The target is a DUF2283 domain-containing protein from Streptomyces.

Target sequence: MHIDYDRENDTAYVSLVAHVADGAAVRQIPVDGVGADAEVFLDVDASGRLLGIEVIGAGGALPVEVLEQASTG

Starting nanobody, numbered sequentially along the chain: EVQLVESGGGLVQPGGSLTLSCAASGFTISHYIMAWYRQAPGKKRELVAGIDTGGGTYYMDSVKGRFTISRDNAKNSVYLQMNSLRAEDTAVYYCAAIREGRYLPYVYWGQGTLVTVSS

Computed backbone of the complex, before any changes:
Amino acid sequence: MHIDYDRENDTAYVSLVAHVADGAAVRQIPVDGVGADAEVFLDVDASGRLLGIEVIGAGGALPVEVLEQASTG
Amino acid sequence: EVQLVESGGGLVQPGGSLTLSCAASGFTISHYIMAWYRQAPGKKRELVAGIDTGGGTYYMDSVKGRFTISRDNAKNSVYLQMNSLRAEDTAVYYCAAIREGRYLPYVYWGQGTLVTVSS
Repeated sequence: MHIDYDRENDTAYVSLVAHVADGAAVRQIPVDGVGADAEVFLDVDASGRLLGIEVIGAGGALPVEVLEQASTG
Repeated sequence: EVQLVESGGGLVQPGGSLTLSCAASGFTISHYIMAWYRQAPGKKRELVAGIDTGGGTYYMDSVKGRFTISRDNAKNSVYLQMNSLRAEDTAVYYCAAIREGRYLPYVYWGQGTLVTVSS
């Protein structure tokens, strides 16, 4: 499990698995109520299992210590 | 809550002009390709114009030179200036926000605004 942070675009990705096969993610589910002016999406596979979390506006959604540890992930 | 709210539609005579506006709330358009689509009765929805995050624009051939898309990220809004309107431009116009995801794209849609070009 690792976190990638794109500081230039203020986006983060929380990967629950090391590798996602082509076509494994089939649906992205929006999540309300996280952060300020942020968007959070859950990537799920065909079985509905969580593969990762995409965070737009990550500076307003994730703790600073998480973002500091995530860079270059 | 995420919303895209279109406005500025209405009835206009051929040769006339309208400006459509799309105001976004609940998210920031800066990460999104913004686009206008339209759908006439009995037809498939079609891409009319798009503007990417860097300001690059796209227009379908039939509107090129007549329509201008613009974005104002500070106002979280996108606009479509429609000039020299024709009867074939009659449609419901939809604003869309399109983002490439790590694995999947995501699209937000507006509810649409009706443009009628008629004598």

All structures are computed rather than measured, as is every judgement of whether a mutation strengthens, weakens or preserves binding.

## Variant 1

Binding with Y32H+G101R+Y103A is predicted to worsen sharply, and no reliable pose emerges. In the starting binder, Tyr32 hydrogen-bonds to target Glu39, Gly101 grazes target Glu54, and Tyr103 rests against target Tyr13, Val20 and Ala25. Alanine probably cannot fill the space of that ring, although any of the three mutations may contribute.

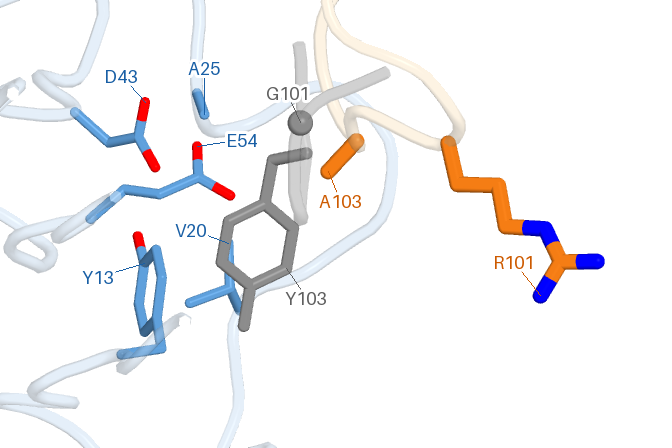
Y103A and G101R overlaid on the earlier pose near target Tyr13, Val20 and Glu54, with old side chains gray, new ones orange and target residues blue. Each close-up shows one of several predicted models, with close polar atoms joined by dashes; the text follows the consensus of the predictions, so the two can differ.

## Variant 2

In the F27Y+Y103H+L104I variant, the binder's predicted hold on the target is far weaker, and its placement is uncertain. Binder Phe27 originally lies against target Glu39, and binder Leu104 along the target stretch from Ala25 to Gln28. The mutations look conservative, but the smaller, more polar histidine may suit the largely hydrophobic patch beneath binder Tyr103 poorly.

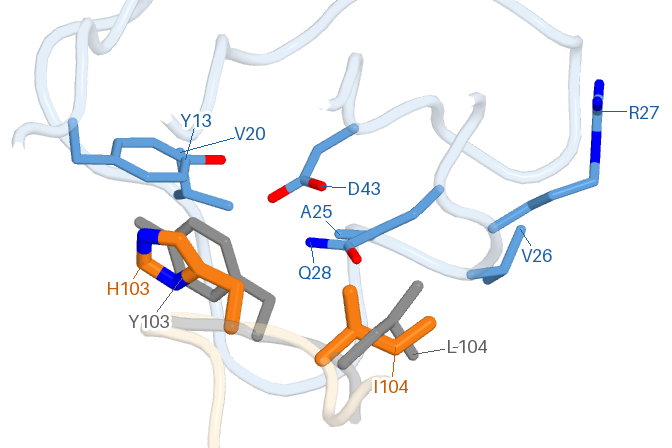
L104I and Y103H beside target Tyr13, Val20 and Ala25 to Gln28.

## Variant 3

In our computational screen, R99M+G101R+R102N is predicted to weaken binding greatly, leaving no dependable pose. It removes two salt bridges, from binder Arg99 to target Glu54 and from binder Arg102 to target Asp4. Neutral side chains cannot pair with these charges, and the new arginine between them apparently does not compensate.

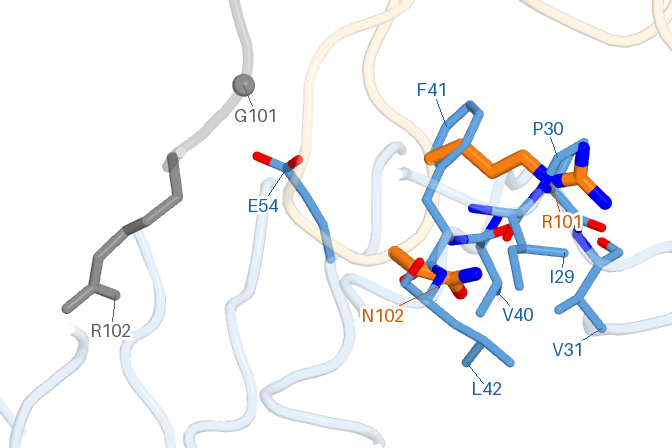
R102N and G101R overlaid on the earlier pose, with target Pro30, Phe41 and Glu54.

## Variant 4

With H31Y+G101K, computed binding comes out much weaker than for the running best. Binder His31 originally hydrogen-bonds to the backbone of target Asn9 and touches target Ile56. With no trustworthy new pose the cause is unclear, but glycine permits backbone angles that lysine disfavors, and the binder's CDR3 loop may need them.

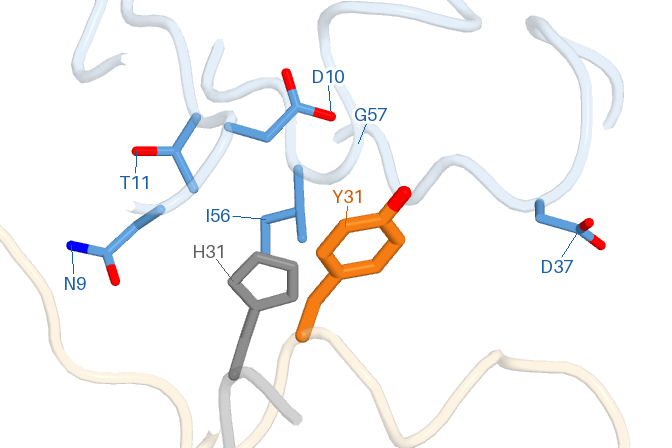
H31Y near target Asn9, Asp10, Ile56 and Gly57.

## Variant 5

The H31L+Y32I+R102H variant's predicted affinity sinks far below that of the running best, and the complex cannot be modelled reliably. Leucine and isoleucine cannot make the side-chain hydrogen bonds to target Asn9 and Glu39. Histidine, short and mostly neutral, is also an unlikely substitute in the salt bridge to target Asp4.

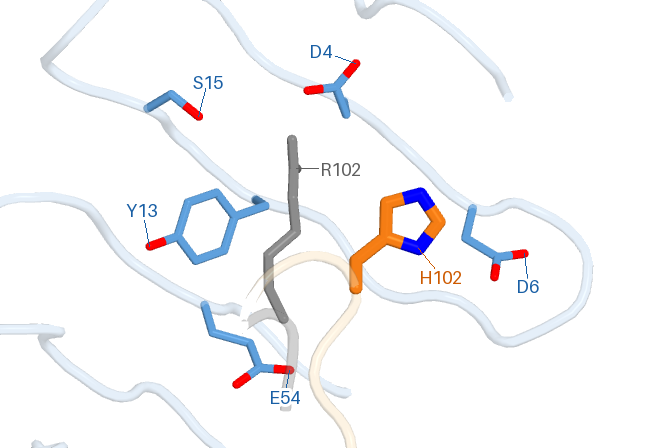
R102H near target Asp4, Tyr13 and Glu54.

## Variant 6

Binding with F27M+L104I+Y106W is predicted to improve, and this variant becomes the running best. Binder Met27 and Ile104 keep their predecessors' contacts. Binder Trp106 covers target Pro30 and Phe41, as tyrosine does, and also reaches target Gln28. Its larger ring is a plausible source of the gain, though it is not tested alone.

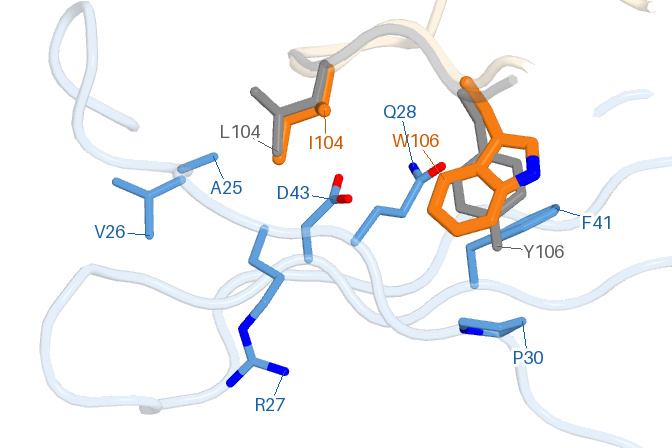
L104I and Y106W with target Ala25 to Gln28, Pro30 and Phe41.

## Variant 7

In the M27F+H31Y+I104L variant, the binder's modelled hold is stronger, and all three mutations are carried forward. Binder Phe27 and Leu104 return with the same partners. Binder Tyr31 trades the hydrogen bond to target Asn9 for one to Asp10, and lies against target Gly57 as well as Ile56. Its acceptance here suggests that G101K is the liability in variant 4, although the backgrounds differ.

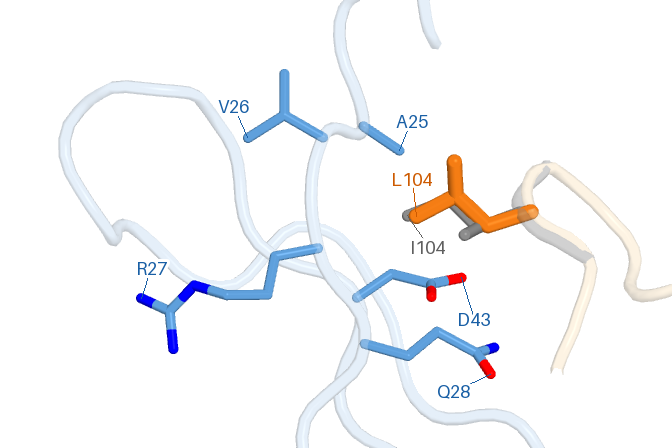
I104L alongside target Ala25 to Gln28 and Asp43.

## Variant 8

Our screen predicts that Y31R+Y103G+W106Y weakens binding severely, with no settled pose. The binder gives up one ring against target Ile56 and Gly57 and another against target Tyr13, Val20 and Ala25, while a third shrinks. Lost aromatic packing is a likely explanation.

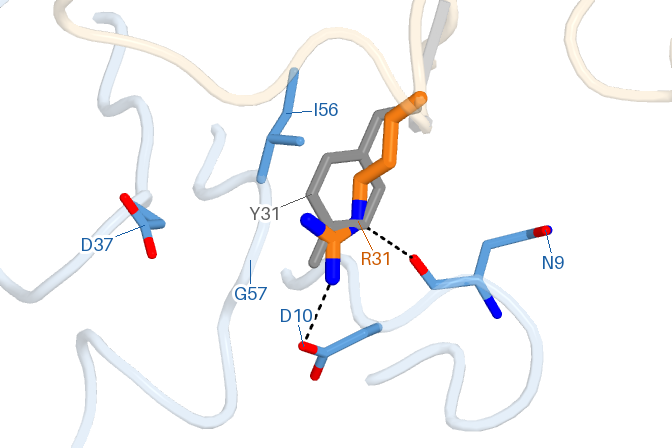
Y31R near target Asp10, Ile56 and Gly57.

## Variant 9

With F27H+Y103M+W106T, predicted binding comes out far weaker than for the running best. Binder His27 and Met103 retain the old contacts, and the methionine adds target Asp43. Binder Thr106 hydrogen-bonds to target Gln28 but no longer covers Pro30 and Phe41. Binder Arg99 also loses target Gln28 and Phe41, and binder Tyr108 its packing against target Glu39, suggesting that the large ring helps seat its neighbors.

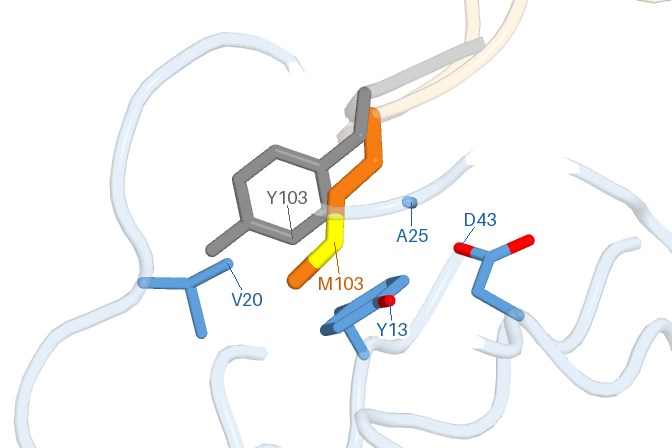
Y103M among target Tyr13, Val20, Ala25 and Asp43.

## Variant 10

The T28L+W106T variant's affinity is expected to fall far below that of the running best, and its pose is unresolved. Binder Thr28 only brushes target Asp37, whereas binder Trp106 spans target Gln28, Pro30 and Phe41. Losing the tryptophan therefore seems the likelier cause.

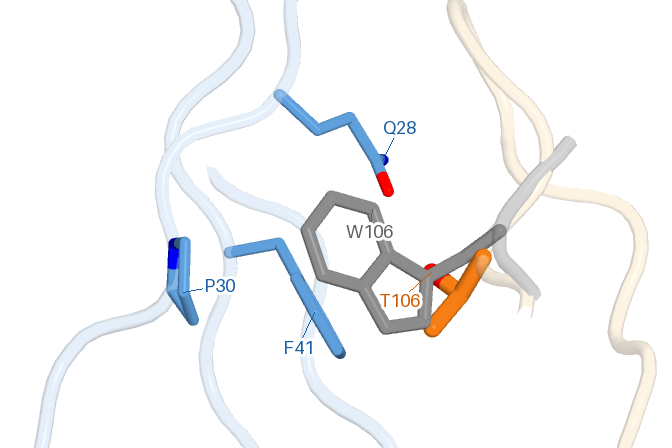
W106T overlaid on the earlier pose, with target Gln28, Pro30 and Phe41.

## Variant 11

Binding with Y31H+L104G+W106Y worsens greatly in the prediction. Two mutations are reversions, so this is the starting binder with L104G alone, yet it no longer adopts a clear pose. Glycine presumably forfeits the leucine's packing along target Ala25 to Gln28 and may loosen the loop.

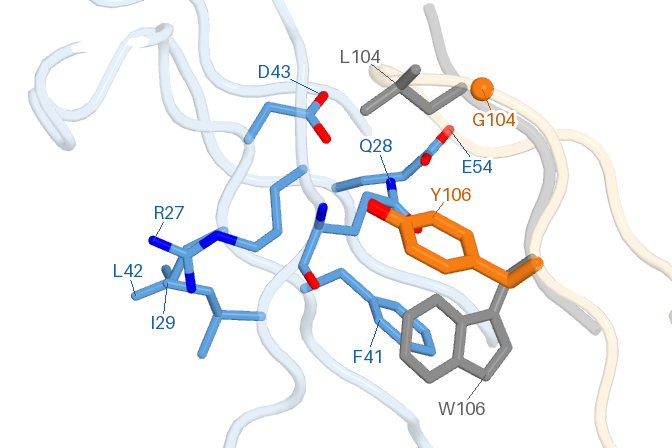
W106Y and L104G overlaid on the earlier pose, with target Arg27, Gln28 and Phe41.

## Variant 12

In the T53I+L104G+W106Y variant, the computed hold is much weaker, again without a credible pose. Binder Thr53 has no stable contact with the target, so the loss more likely arises in CDR3, where the leucine disappears and the tryptophan gives way to a smaller ring. Keeping binder Tyr31 does not rescue it.

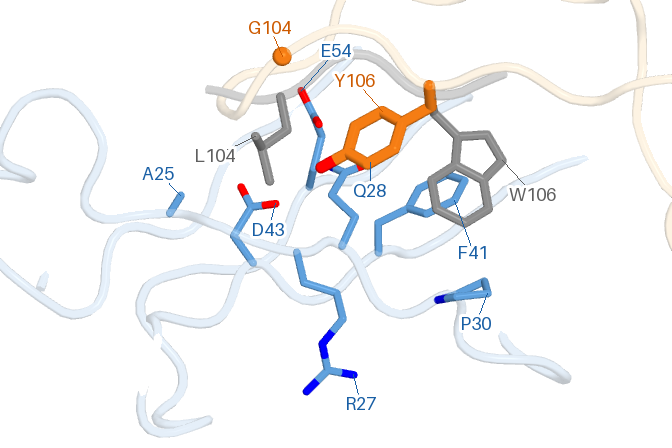
W106Y and L104G overlaid on the earlier pose, with target Ala25, Gln28, Pro30 and Phe41.

## Variant 13

In our screen, T28L+T53I is predicted to strengthen binding, and both mutations join the running best. Binder Leu28 packs against target Asp37, which threonine scarcely reaches, while binder Ile53 still makes no steady contact. The added packing may explain the gain, but an indirect effect of Ile53 is possible. The result also points to W106T as the problem in variant 10.

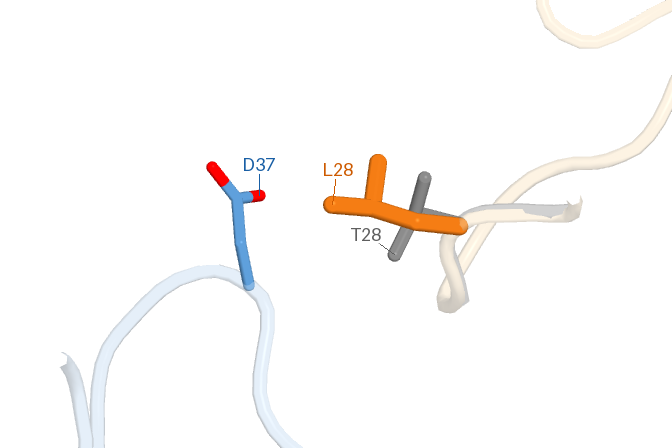
T28L beside target Asp37.

## Variant 14

With R102F+L104S+W106Y, modelled binding comes out far weaker than for the running best, and no pose is convincing. Phenylalanine might still lie against target Tyr13, but cannot reproduce the arginine's salt bridge to target Asp4. Serine, small and polar, probably surrenders much of the packing of binder Leu104.

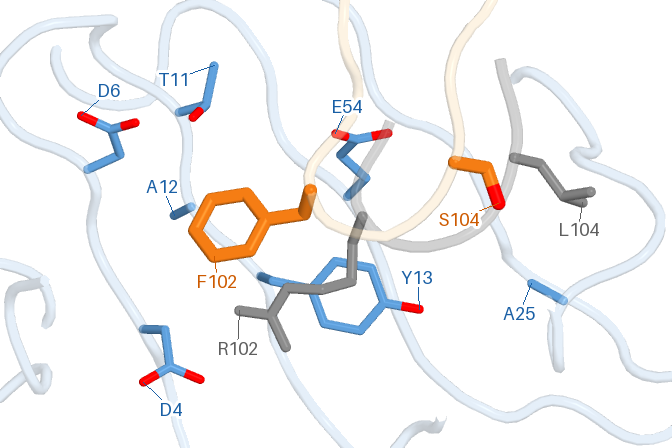
R102F and L104S near target Asp4, Tyr13, Ala25 and Glu54.

## Variant 15

The Y31D+P105R variant's predicted affinity drops far below that of the running best, with no reliable placement. Aspartate replaces the ring against target Ile56 and Gly57 and may be repelled by target Asp10. Binder Pro105 hardly meets target Gln28, but its rigidity could shape the loop.

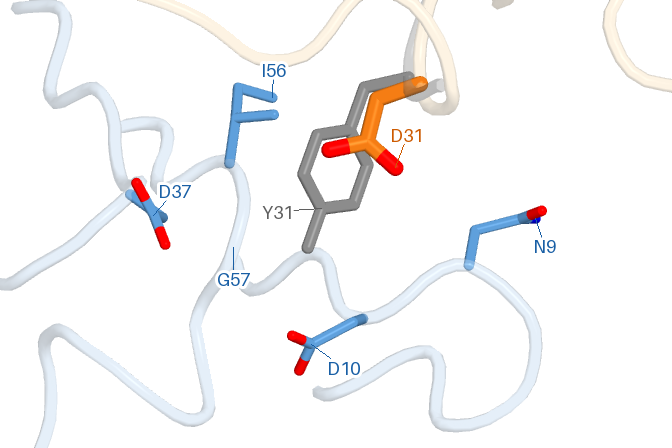
Y31D overlaid on the earlier pose, with target Asp10, Asp37, Ile56 and Gly57.

## Variant 16

Binding with Y32R+R102K is predicted to worsen markedly, and the binder shifts. Binder Arg32 engages target Gln28 and Glu54 instead of Glu39. Binder Lys102 touches target Gly73 in place of Asp4, Tyr13 and Glu54. Binder Leu28 replaces Phe27 against target Glu39, and binder Arg99 loses target Gln28 and Phe41. The new arginine may compete for the partners of Arg99, or lysine may fail to anchor the loop despite its charge.

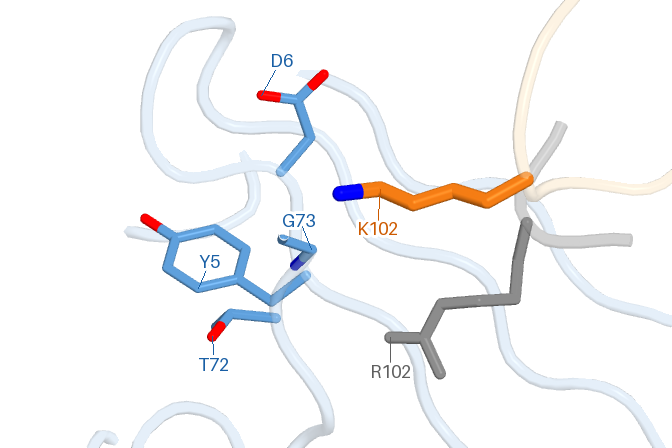
R102K near target Tyr5, Asp6, Thr72 and Gly73, with the old binder overlaid on the new pose.

## The final design and the target's preferences

The best design overall is variant 13, which carries T28L+H31Y+T53I+Y106W relative to the start and is predicted to bind far better.

Final sequence: EVQLVESGGGLVQPGGSLTLSCAASGFLISYYIMAWYRQAPGKKRELVAGIDIGGGTYYMDSVKGRFTISRDNAKNSVYLQMNSLRAEDTAVYYCAAIREGRYLPWVYWGQGTLVTVSS

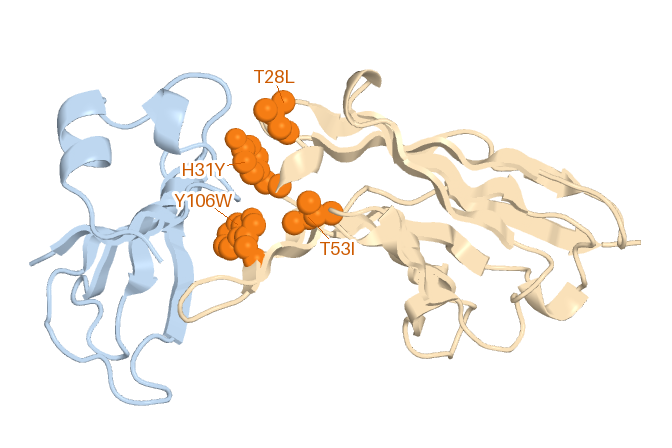
The final complex, with the target pale blue, the binder pale orange and side chains that differ from the start as orange spheres.

The predictions favor a CDR3 that combines charge pairing with broad packing. Binder Arg99 and Arg102 pair with target Glu54 and Asp4. Binder Tyr103 covers target Tyr13, Val20 and Ala25; Leu104 follows target Ala25 to Gln28, with isoleucine tolerated; and Trp106 spans target Gln28, Pro30 and Phe41. Around this core, binder Phe27, Tyr32 and Tyr108 gather on target Glu39, both tyrosines through hydrogen bonds. Binder Leu28 meets target Asp37, and binder Tyr31 lies on target Ile56 and Gly57, although its hydrogen bond to Asp10 is absent from the final model.

The predictions disfavor replacing the binder's two interface arginines, Tyr32 or Tyr103, placing small side chains at 104 or 106, and adding charge at 31, 101 or 105. Because the mutations come in groups, most of these preferences remain inferences about individual positions.